# Mutating a nanobody against a phosphohydrolase

The starting design was a nanobody (VHH) that sat against helices and loops of a phosphohydrolase from Pseudomonadota, making most of its contacts through its second complementarity-determining region, CDR2. All structures and outcomes described here are computed predictions, plausible but untested by experiment.

Target sequence: MLELITPTQNILPSFAERLEIFRHQAAGLACIRRWNGACEVTVAQHCVQACDLASSQAAGYALIHDIEEFDTGDIITPVKNTLRRLGVWQRFETEIVLPIRRHFTLLAGLDWPWPQAVLHEVHEIDQRLKATEYRDCVDPSLVRLSAGDLAKPFDEYMLPWSATKAERVFMDRARRVLPALGGCDAG

Starting nanobody: QVQLVETGGGLVQPGGSLRLSCTASGFTFGDYSMNWVRQAPGKGLEWLSRIIGEGGLIKYADSVKGRFTISRDNAKNTLYLQMNSLQPDDTAVYFCARGKEPIRGYSDDLASWGQGTQVTVSS

Predicted structure:
Amino acid sequence: MLELITPTQNILPSFAERLEIFRHQAAGLACIRRWNGACEVTVAQHCVQACDLASSQAAGYALIHDIEEFDTGDIITPVKNTLRRLGVWQRFETEIVLPIRRHFTLLAGLDWPWPQAVLHEVHEIDQRLKATEYRDCVDPSLVRLSAGDLAKPFDEYMLPWSATKAERVFMDRARRVLPALGGCDAG
Amino acid sequence: QVQLVETGGGLVQPGGSLRLSCTASGFTFGDYSMNWVRQAPGKGLEWLSRIIGEGGLIKYADSVKGRFTISRDNAKNTLYLQMNSLQPDDTAVYFCARGKEPIRGYSDDLASWGQGTQVTVSS
């Protein structure tokens, strides 16, 4: 998808349309490898694992926390840090990342803005998963990051999934933790 | 309610292999961490391994790392433990156990247990 999702359409998607939208996102995220391609773990797997490690309050938010990467790709920490030093990261975030996150948060039937406790929990899990990915799945010859800049990894060793598995499990989780996809179709 | 049933134990010679299975019912299997624990004669419980989600996150105790392999098939509600290079010290009753909560494996509390399967390693 070459253009950002716009809020100019006020049509409320049906349950079936929401399922297709999220299936499309899952398929795309399953094709994006973490660490600018230096890691065999996909963004879809990363999101599923964040969901599975989160509290029940945060699980749906964790699942979608990187959904904008369908449009932006995976932006590794050294690039984010450089954008911060150049004074442009906050504007990129407010103009690109957050509008996409808001759109999918609302489509998922979740609250916007995200509750503060959720933001903190998802951030902590994301940082620890990133460290775990670096330890277990990143070829160090392909990454210029100092390991000392990472959070404490999880004790568990990380095993990459195929893109097909990542997509399937993402959708399974979406149906279970996203209110708009797990609701009763009472009409 | 929650049921966990271990199978596959038996008698094996040192250096041999066994594969244990644990069939689960009464809960959404894929949402919980699954664990193997053993109890040797006259000793306490020893945690051996944990697998989270669809098998993307796995941990082993040092005593079994490299010899034992945990896996799960969430479509079949089944947890596995492949045990290779078995030694007499591996003689124990082996239990599968479910984590207390589906979302955080860090409490590490084990809430539901099987009846166990006997593994005996002797010449």

Residues are numbered sequentially along each chain, without an antibody numbering scheme. In CDR2, Gly56 and Ile58 formed backbone hydrogen bonds with target Leu159 and Tyr157, and Leu57 lay between them against target Leu53, Glu156 and Met158. Binder Arg50, Glu54 and Lys59 made salt bridges with target Glu156, Arg173 and Asp155, respectively. Asp31 of CDR1 paired with target Arg176. In CDR3, Ile103 rested on target residues 54 to 56, and Tyr106 on target Phe154.

1. The first mutant changed binder Leu57 to Ile and Ile103 to Leu. Leu57 had touched target Leu53, Glu156 and Met158, and Ile103 target Ala54, Ser55 and Ser56. The pair was predicted to be strongly deleterious, and the starting design remained the incumbent, or best design so far. The mutant could not be placed reliably on the target. Both mutations preserved size and hydrophobicity, which suggests that side-chain branching mattered at one site or both.

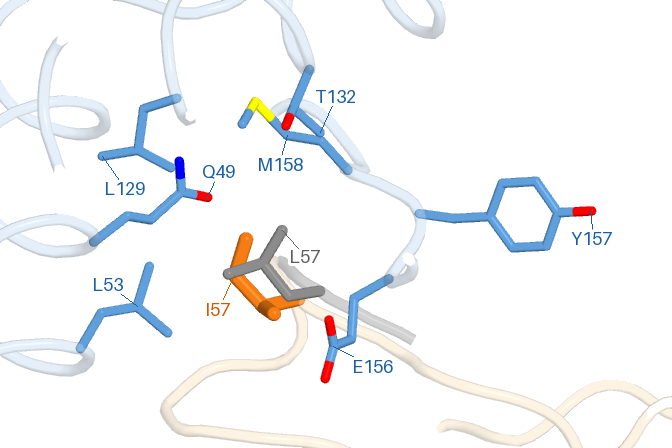
Leu57 to Ile near target Leu53, Glu156 and Met158, with the old side chain gray, the new one orange and target residues blue. Only one of the repeated predictions is pictured each time, with dashes for its possible hydrogen bonds; some don't hold up in repeat predictions, and the text doesn't count them.

2. Binder Asp31 to Lys reversed the charge of the CDR1 residue paired with target Arg176. The mutation was predicted to be neutral and was not kept. Lys31 lost the salt bridge and only grazed target Ser56 and Asp185. The bridge probably contributed little, as is common where water competes for charged groups.

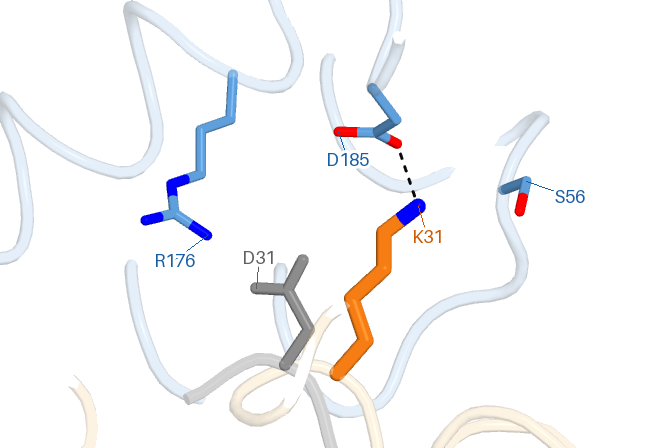
Asp31 to Lys, with target Ser56, Arg176 and Asp185.

3. Glu54 to Asp and Leu57 to Phe were combined in CDR2. Glu54 had contacted target Trp161, Lys165, Val169 and Arg173, while Leu57 lay on the patch around target Leu53 and Met158. This mutant was predicted to be deleterious. Asp54 kept the glutamate's contacts but sat near the like charge of target Asp52, and Phe57 additionally reached target Leu129, Thr132 and Phe154. Repulsion or a poorly fitting ring may have outweighed the added contacts.

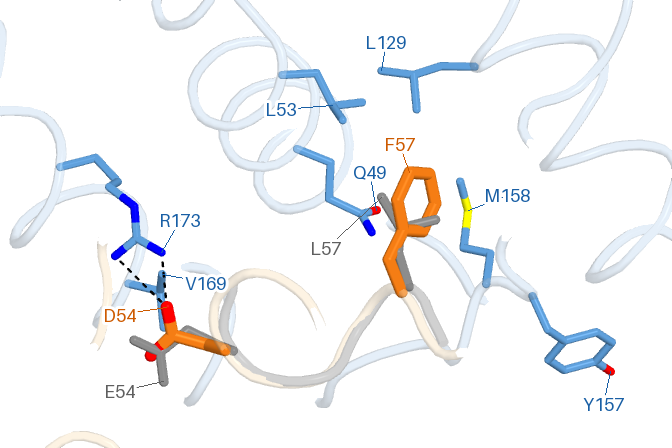
Leu57 to Phe and Glu54 to Asp, with target Leu53, Leu129, Met158, Val169 and Arg173.

4. The next mutant joined Asp31 to Ser with Leu57 to Phe, altering the binder's partners for target Arg176 and for the target's Leu53 patch. It was predicted to be deleterious, and the incumbent stood. Ser31 hydrogen-bonded to target Arg176, and Phe57 made the same extended contacts as before. Since position 31 had tolerated a charge reversal, the phenylalanine was the likelier cause, although it was not tested alone.

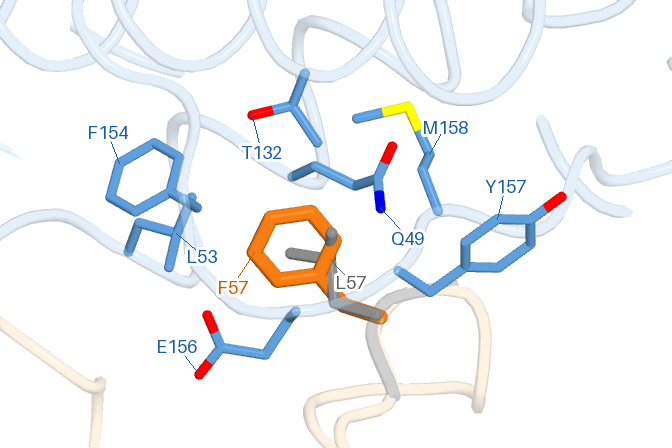
Leu57 to Phe among target Leu53, Thr132, Phe154, Glu156 and Met158.

5. Asp31 to Trp put a large aromatic group in place of the binder carboxylate facing target Arg176. The predicted effect was neutral, so aspartate stayed. Trp31 lay against the arginine, as aromatic rings often do. With acidic, basic and aromatic residues faring alike, this position appeared permissive.

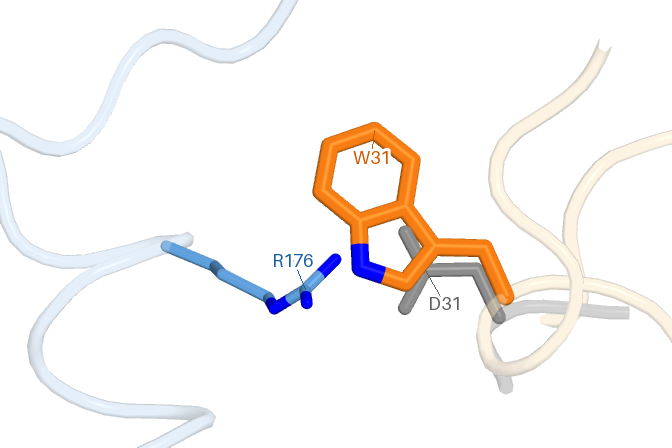
Asp31 to Trp beside target Arg176.

6. In CDR3, Ile103 to Gly removed the side chain that had rested on target Ala54, Ser55 and Ser56. The mutation was predicted to be beneficial, and the mutant became the incumbent. Gly103 made only glancing contact with target Asp52, Leu53 and Ala54, so the contacts did not explain the gain. Glycine may have relieved crowding or allowed the loop a more comfortable conformation.

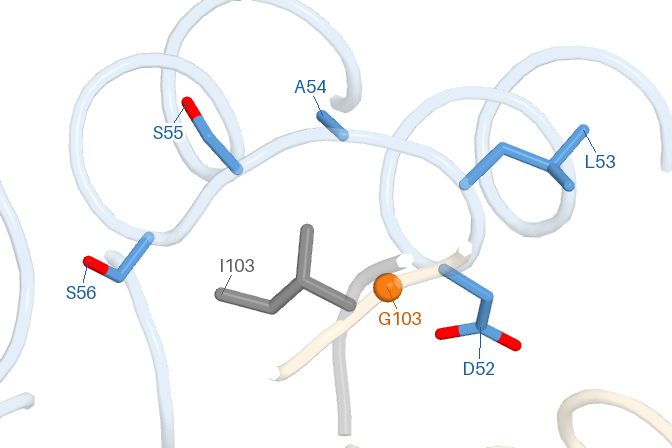
Ile103 to Gly, with the target segment from Asp52 to Ser56.

7. Ile52 to Phe enlarged a CDR2 residue that, in the new incumbent, touched target Leu53 and Glu156. Predicted to be beneficial, it was carried forward. Phe52 retained those neighbors and reached target Asp52, suggesting that the ring covered this surface more fully. Nearby changes may also have contributed: target Arg173 switched its salt bridge from binder Glu54 to binder Asp31, Glu54 gained a backbone hydrogen bond with target Trp161, and binder Tyr106 met target Leu53.

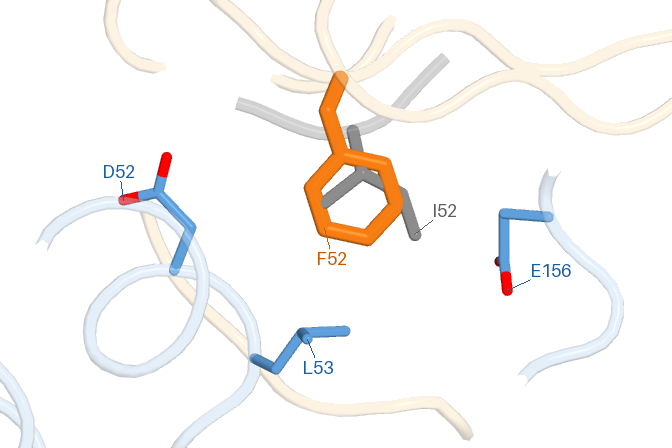
Ile52 to Phe, with target Asp52, Leu53 and Glu156.

8. Asp109 to Glu lengthened a CDR3 side chain that had no lasting contact with the target. This was predicted to be neutral and was not adopted. Glu109 likewise stayed out of the interface, which probably explains the indifference. Elsewhere, binder Glu54 gained a salt bridge with target Lys165 and drew away from target Asp172, without evident benefit.

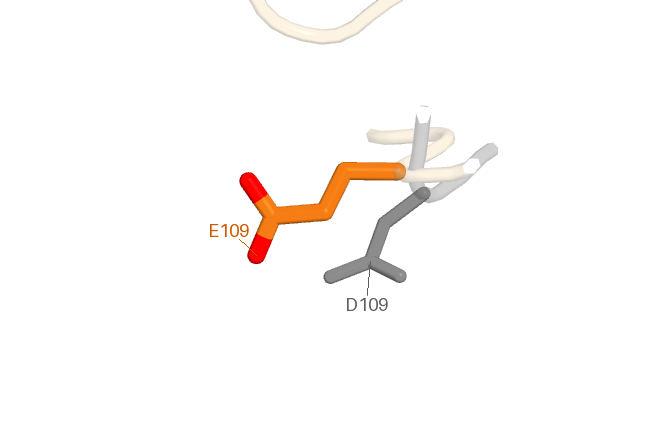
Asp109 to Glu, with no target residue near enough to draw.

9. Binder Glu54 to Trp replaced a residue that lay against target Trp161 and Val169, made backbone hydrogen bonds with target Trp161 and Lys165, and sat near the like charge of target Asp172. The prediction was strongly deleterious. Trp54 removed the charge conflict and touched target Trp161, Val169 and Arg173, but the hydrogen bond with Trp161 was gone. The bulky indole may have shifted the loop, and it could not form salt bridges with the target's nearby basic residues.

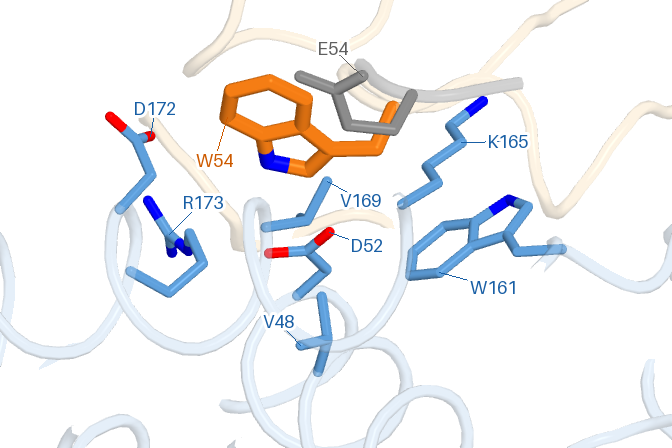
Glu54 to Trp among target Trp161, Lys165, Val169, Asp172 and Arg173.

10. Arg104 to Gly and Tyr106 to Asn were made together in CDR3. Arg104 had only brushed target Asp52, Ala54 and Ser56, whereas Tyr106 leaned on target Leu53 and Phe154. The combination was predicted to be beneficial, and both mutations entered the incumbent. Gly104 grazed target Asp52, and Asn106 lightly touched target Leu53, Ala54, Ser55 and Glu121. Between them, binder Gly105 gained a hydrogen bond from backbone to backbone with target Asp52. Smaller residues plausibly let the main chain approach, though neither mutation could be credited separately.

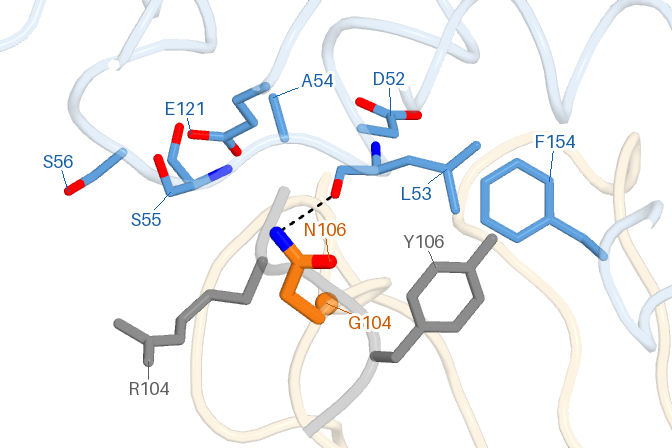
Arg104 to Gly and Tyr106 to Asn, with target Asp52, Leu53, Glu121 and Phe154.

11. Glu101 to Asn removed a charge from a CDR3 position with no persistent target partner. The mutant was predicted to be neutral, leaving the incumbent in place. Asn101 found no partner either, so the charge there seemed unimportant to the interface.

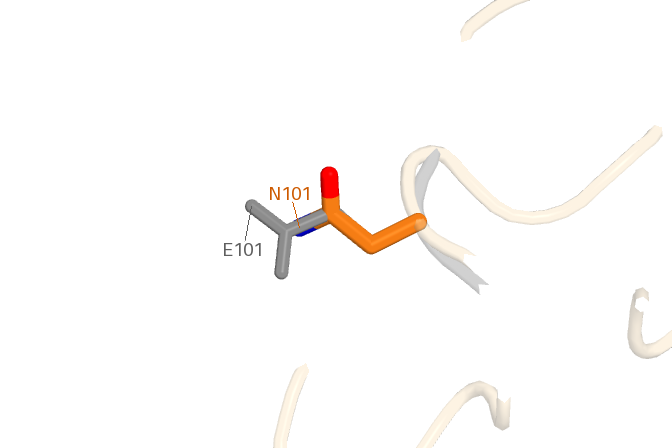
Glu101 to Asn, with no target residue within drawing range.

12. Gly55 to Ser was paired with Leu57 to Phe in CDR2. Gly55 had skimmed target Leu159 and Trp161, and Leu57 now contacted target Gln49, Leu53, Glu156 and Met158. Together they were predicted to be strongly deleterious. Ser55 added a faint contact with target Lys165, and Phe57 exchanged target Gln49 for Leu129 and Phe154. Binder Glu54 lost its backbone hydrogen bond with target Trp161, hinting that added bulk at either site had disturbed the loop.

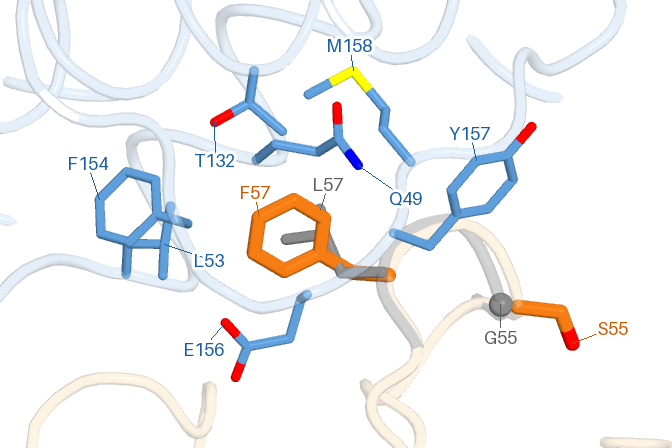
Leu57 to Phe and Gly55 to Ser, with target Gln49, Leu53, Phe154 and Met158.

13. Binder Gly55 to Ser was then made alone, beside target Leu159 and Trp161. It was predicted to be strongly deleterious even with Leu57 intact. Ser55 lightly touched the same residues and target Lys165, a difference too small to explain the result. Glycine can adopt backbone angles that are costly for other residues, and the loop may have depended on this.

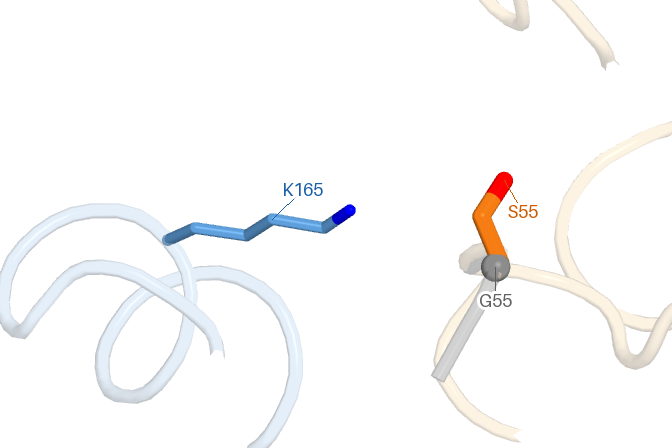
Gly55 to Ser near target Lys165.

14. Leu57 to Tyr introduced a phenol ring where the binder met target Gln49, Leu53, Glu156 and Met158. A strongly deleterious effect was predicted, and no dependable arrangement of the complex emerged. Taken with the mutants containing isoleucine or phenylalanine here, this suggested a site fitted to leucine's size and shape. Burying a hydroxyl group may have carried a further cost.

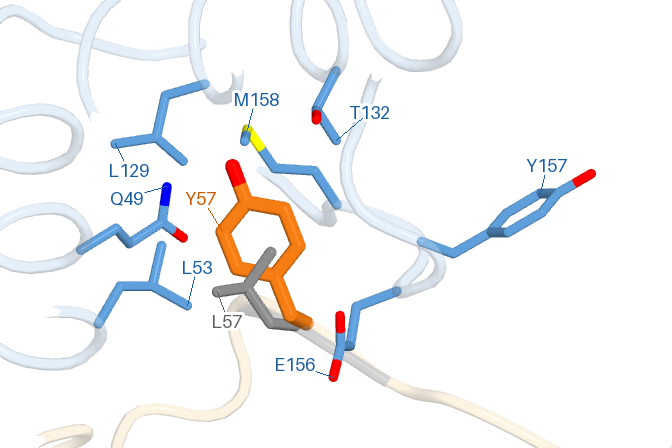
Leu57 to Tyr, laid onto the incumbent's pose, with target Gln49, Leu53, Glu156 and Met158.

15. Phe52 to Ile, a reversion, accompanied Gly104 to Ala. Binder Phe52 had covered target Asp52, Leu53 and Glu156, while binder Gly104 just reached target Asp52. The mutant was predicted to be strongly deleterious. Ile52 retained only target Glu156, and Ala104 brushed target Asp52 and Leu53. In CDR1, Gly30 and Asp31 lost their bonds to target Arg173. Losing the ring probably hurt, given mutant 7, but the alanine's methyl group may also have interfered.

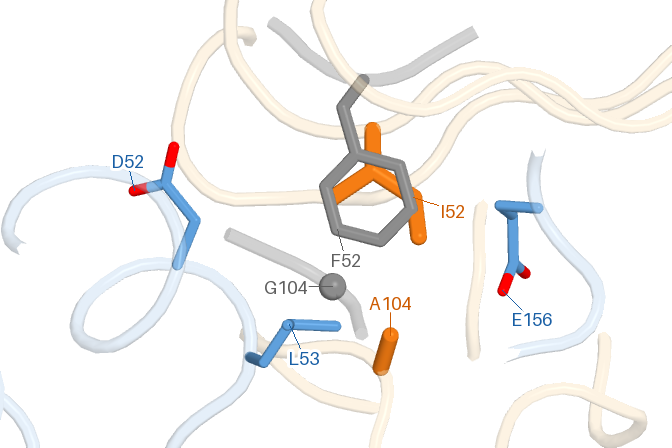
Phe52 to Ile and Gly104 to Ala, with target Asp52, Leu53 and Glu156.

16. Lys59 to His in CDR2 was combined with Gly103 to Tyr in CDR3. Lys59 had lain along target Asp155 and Glu156, forming a salt bridge with the former, and Gly103 had grazed target Asp52 and Arg176. These mutations were predicted to be strongly deleterious. His59 kept its neighbors but lost the bridge. Tyr103 settled on target Arg173, Arg176 and Val177, while binder Gly30 and Pro102 lost their contacts with those arginines. The missing charge pair, displacement by the tyrosine, or both could have been responsible.

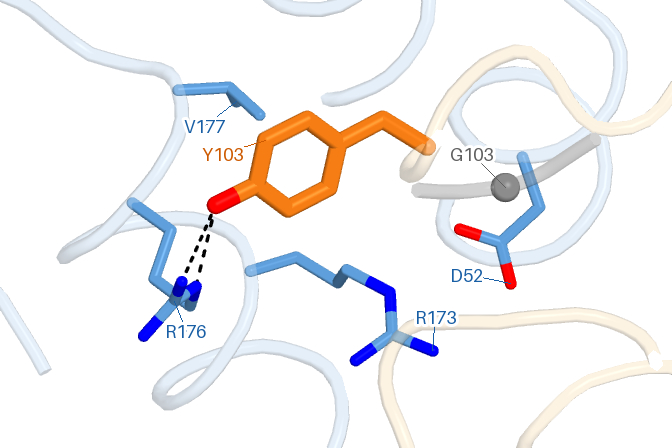
Gly103 to Tyr, with target Asp52, Arg173, Arg176 and Val177.

17. Gly56 to Asp added a charged side chain to the CDR2 residue whose backbone paired with that of target Leu159. The change was predicted to be strongly deleterious. The mutant had no reliable placement from which to read new contacts. A carboxylate probably found too little room or water where the two main chains met.

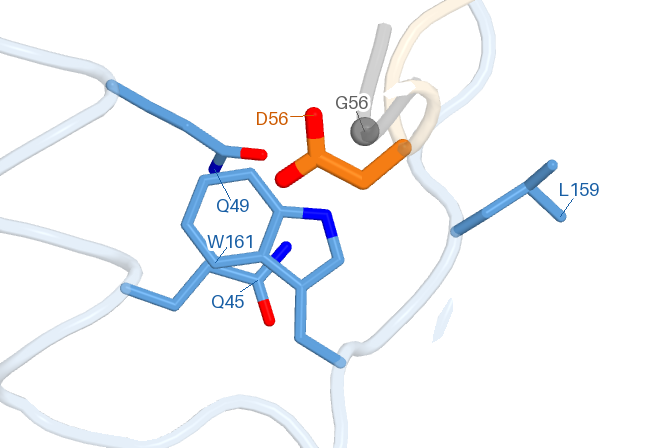
Gly56 to Asp, laid onto the incumbent's pose, with target Gln45, Gln49, Leu159 and Trp161.

18. Gly55 to Ala added a methyl group where the binder skimmed target Leu159 and Trp161. It too was predicted to be strongly deleterious. Ala55 kept those light contacts, but binder Asp31 lost its salt bridge with target Arg173, and binder Phe52 parted from target Asp52. That alanine and serine fared alike pointed to a backbone requirement for glycine.

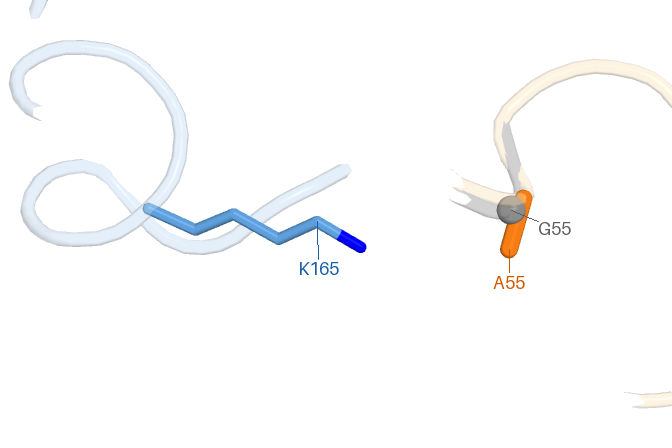
Gly55 to Ala near target Lys165.

The best design overall was mutant 10, which carried Ile52 to Phe, Ile103 to Gly, Arg104 to Gly and Tyr106 to Asn. Together these were predicted to be strongly beneficial relative to the start, and the interface was modelled with confidence.

Final nanobody: QVQLVETGGGLVQPGGSLRLSCTASGFTFGDYSMNWVRQAPGKGLEWLSRIFGEGGLIKYADSVKGRFTISRDNAKNTLYLQMNSLQPDDTAVYFCARGKEPGGGNSDDLASWGQGTQVTVSS

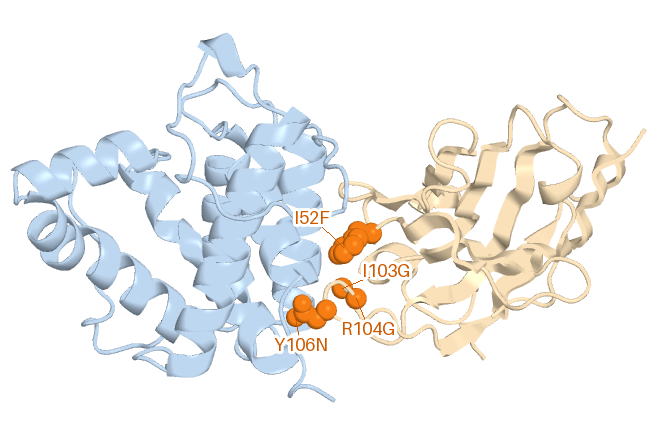
The final complex, with the target pale blue, the binder pale orange and the side chains that differ from the start as orange spheres.

Against this target, the predictions favored a binder anchored by CDR2, with Gly56 and Ile58 paired to the backbone of target Leu159 and Tyr157. They favored glycine at binder positions 55 and 56, leucine at 57 against target Leu53 and Met158, and phenylalanine at 52 over target Asp52 and Leu53. Complementary charges surrounded this core: binder Arg50 and Lys59 faced target Glu156 and Asp155, and binder Glu54 ended up paired with target Lys165 and Arg168.

In CDR3, the predictions favored small residues, with glycine at 103 and the combination of Gly104 and Asn106 apparently letting Gly105 bond to the backbone of target Asp52. Binder positions 31, 101 and 109 tolerated the mutations tried. The changes to avoid were side chains at 55 or 56, tryptophan at 54 and aromatic rings at 57, since in these models a larger side chain often reached more of the target yet gave a poorer design.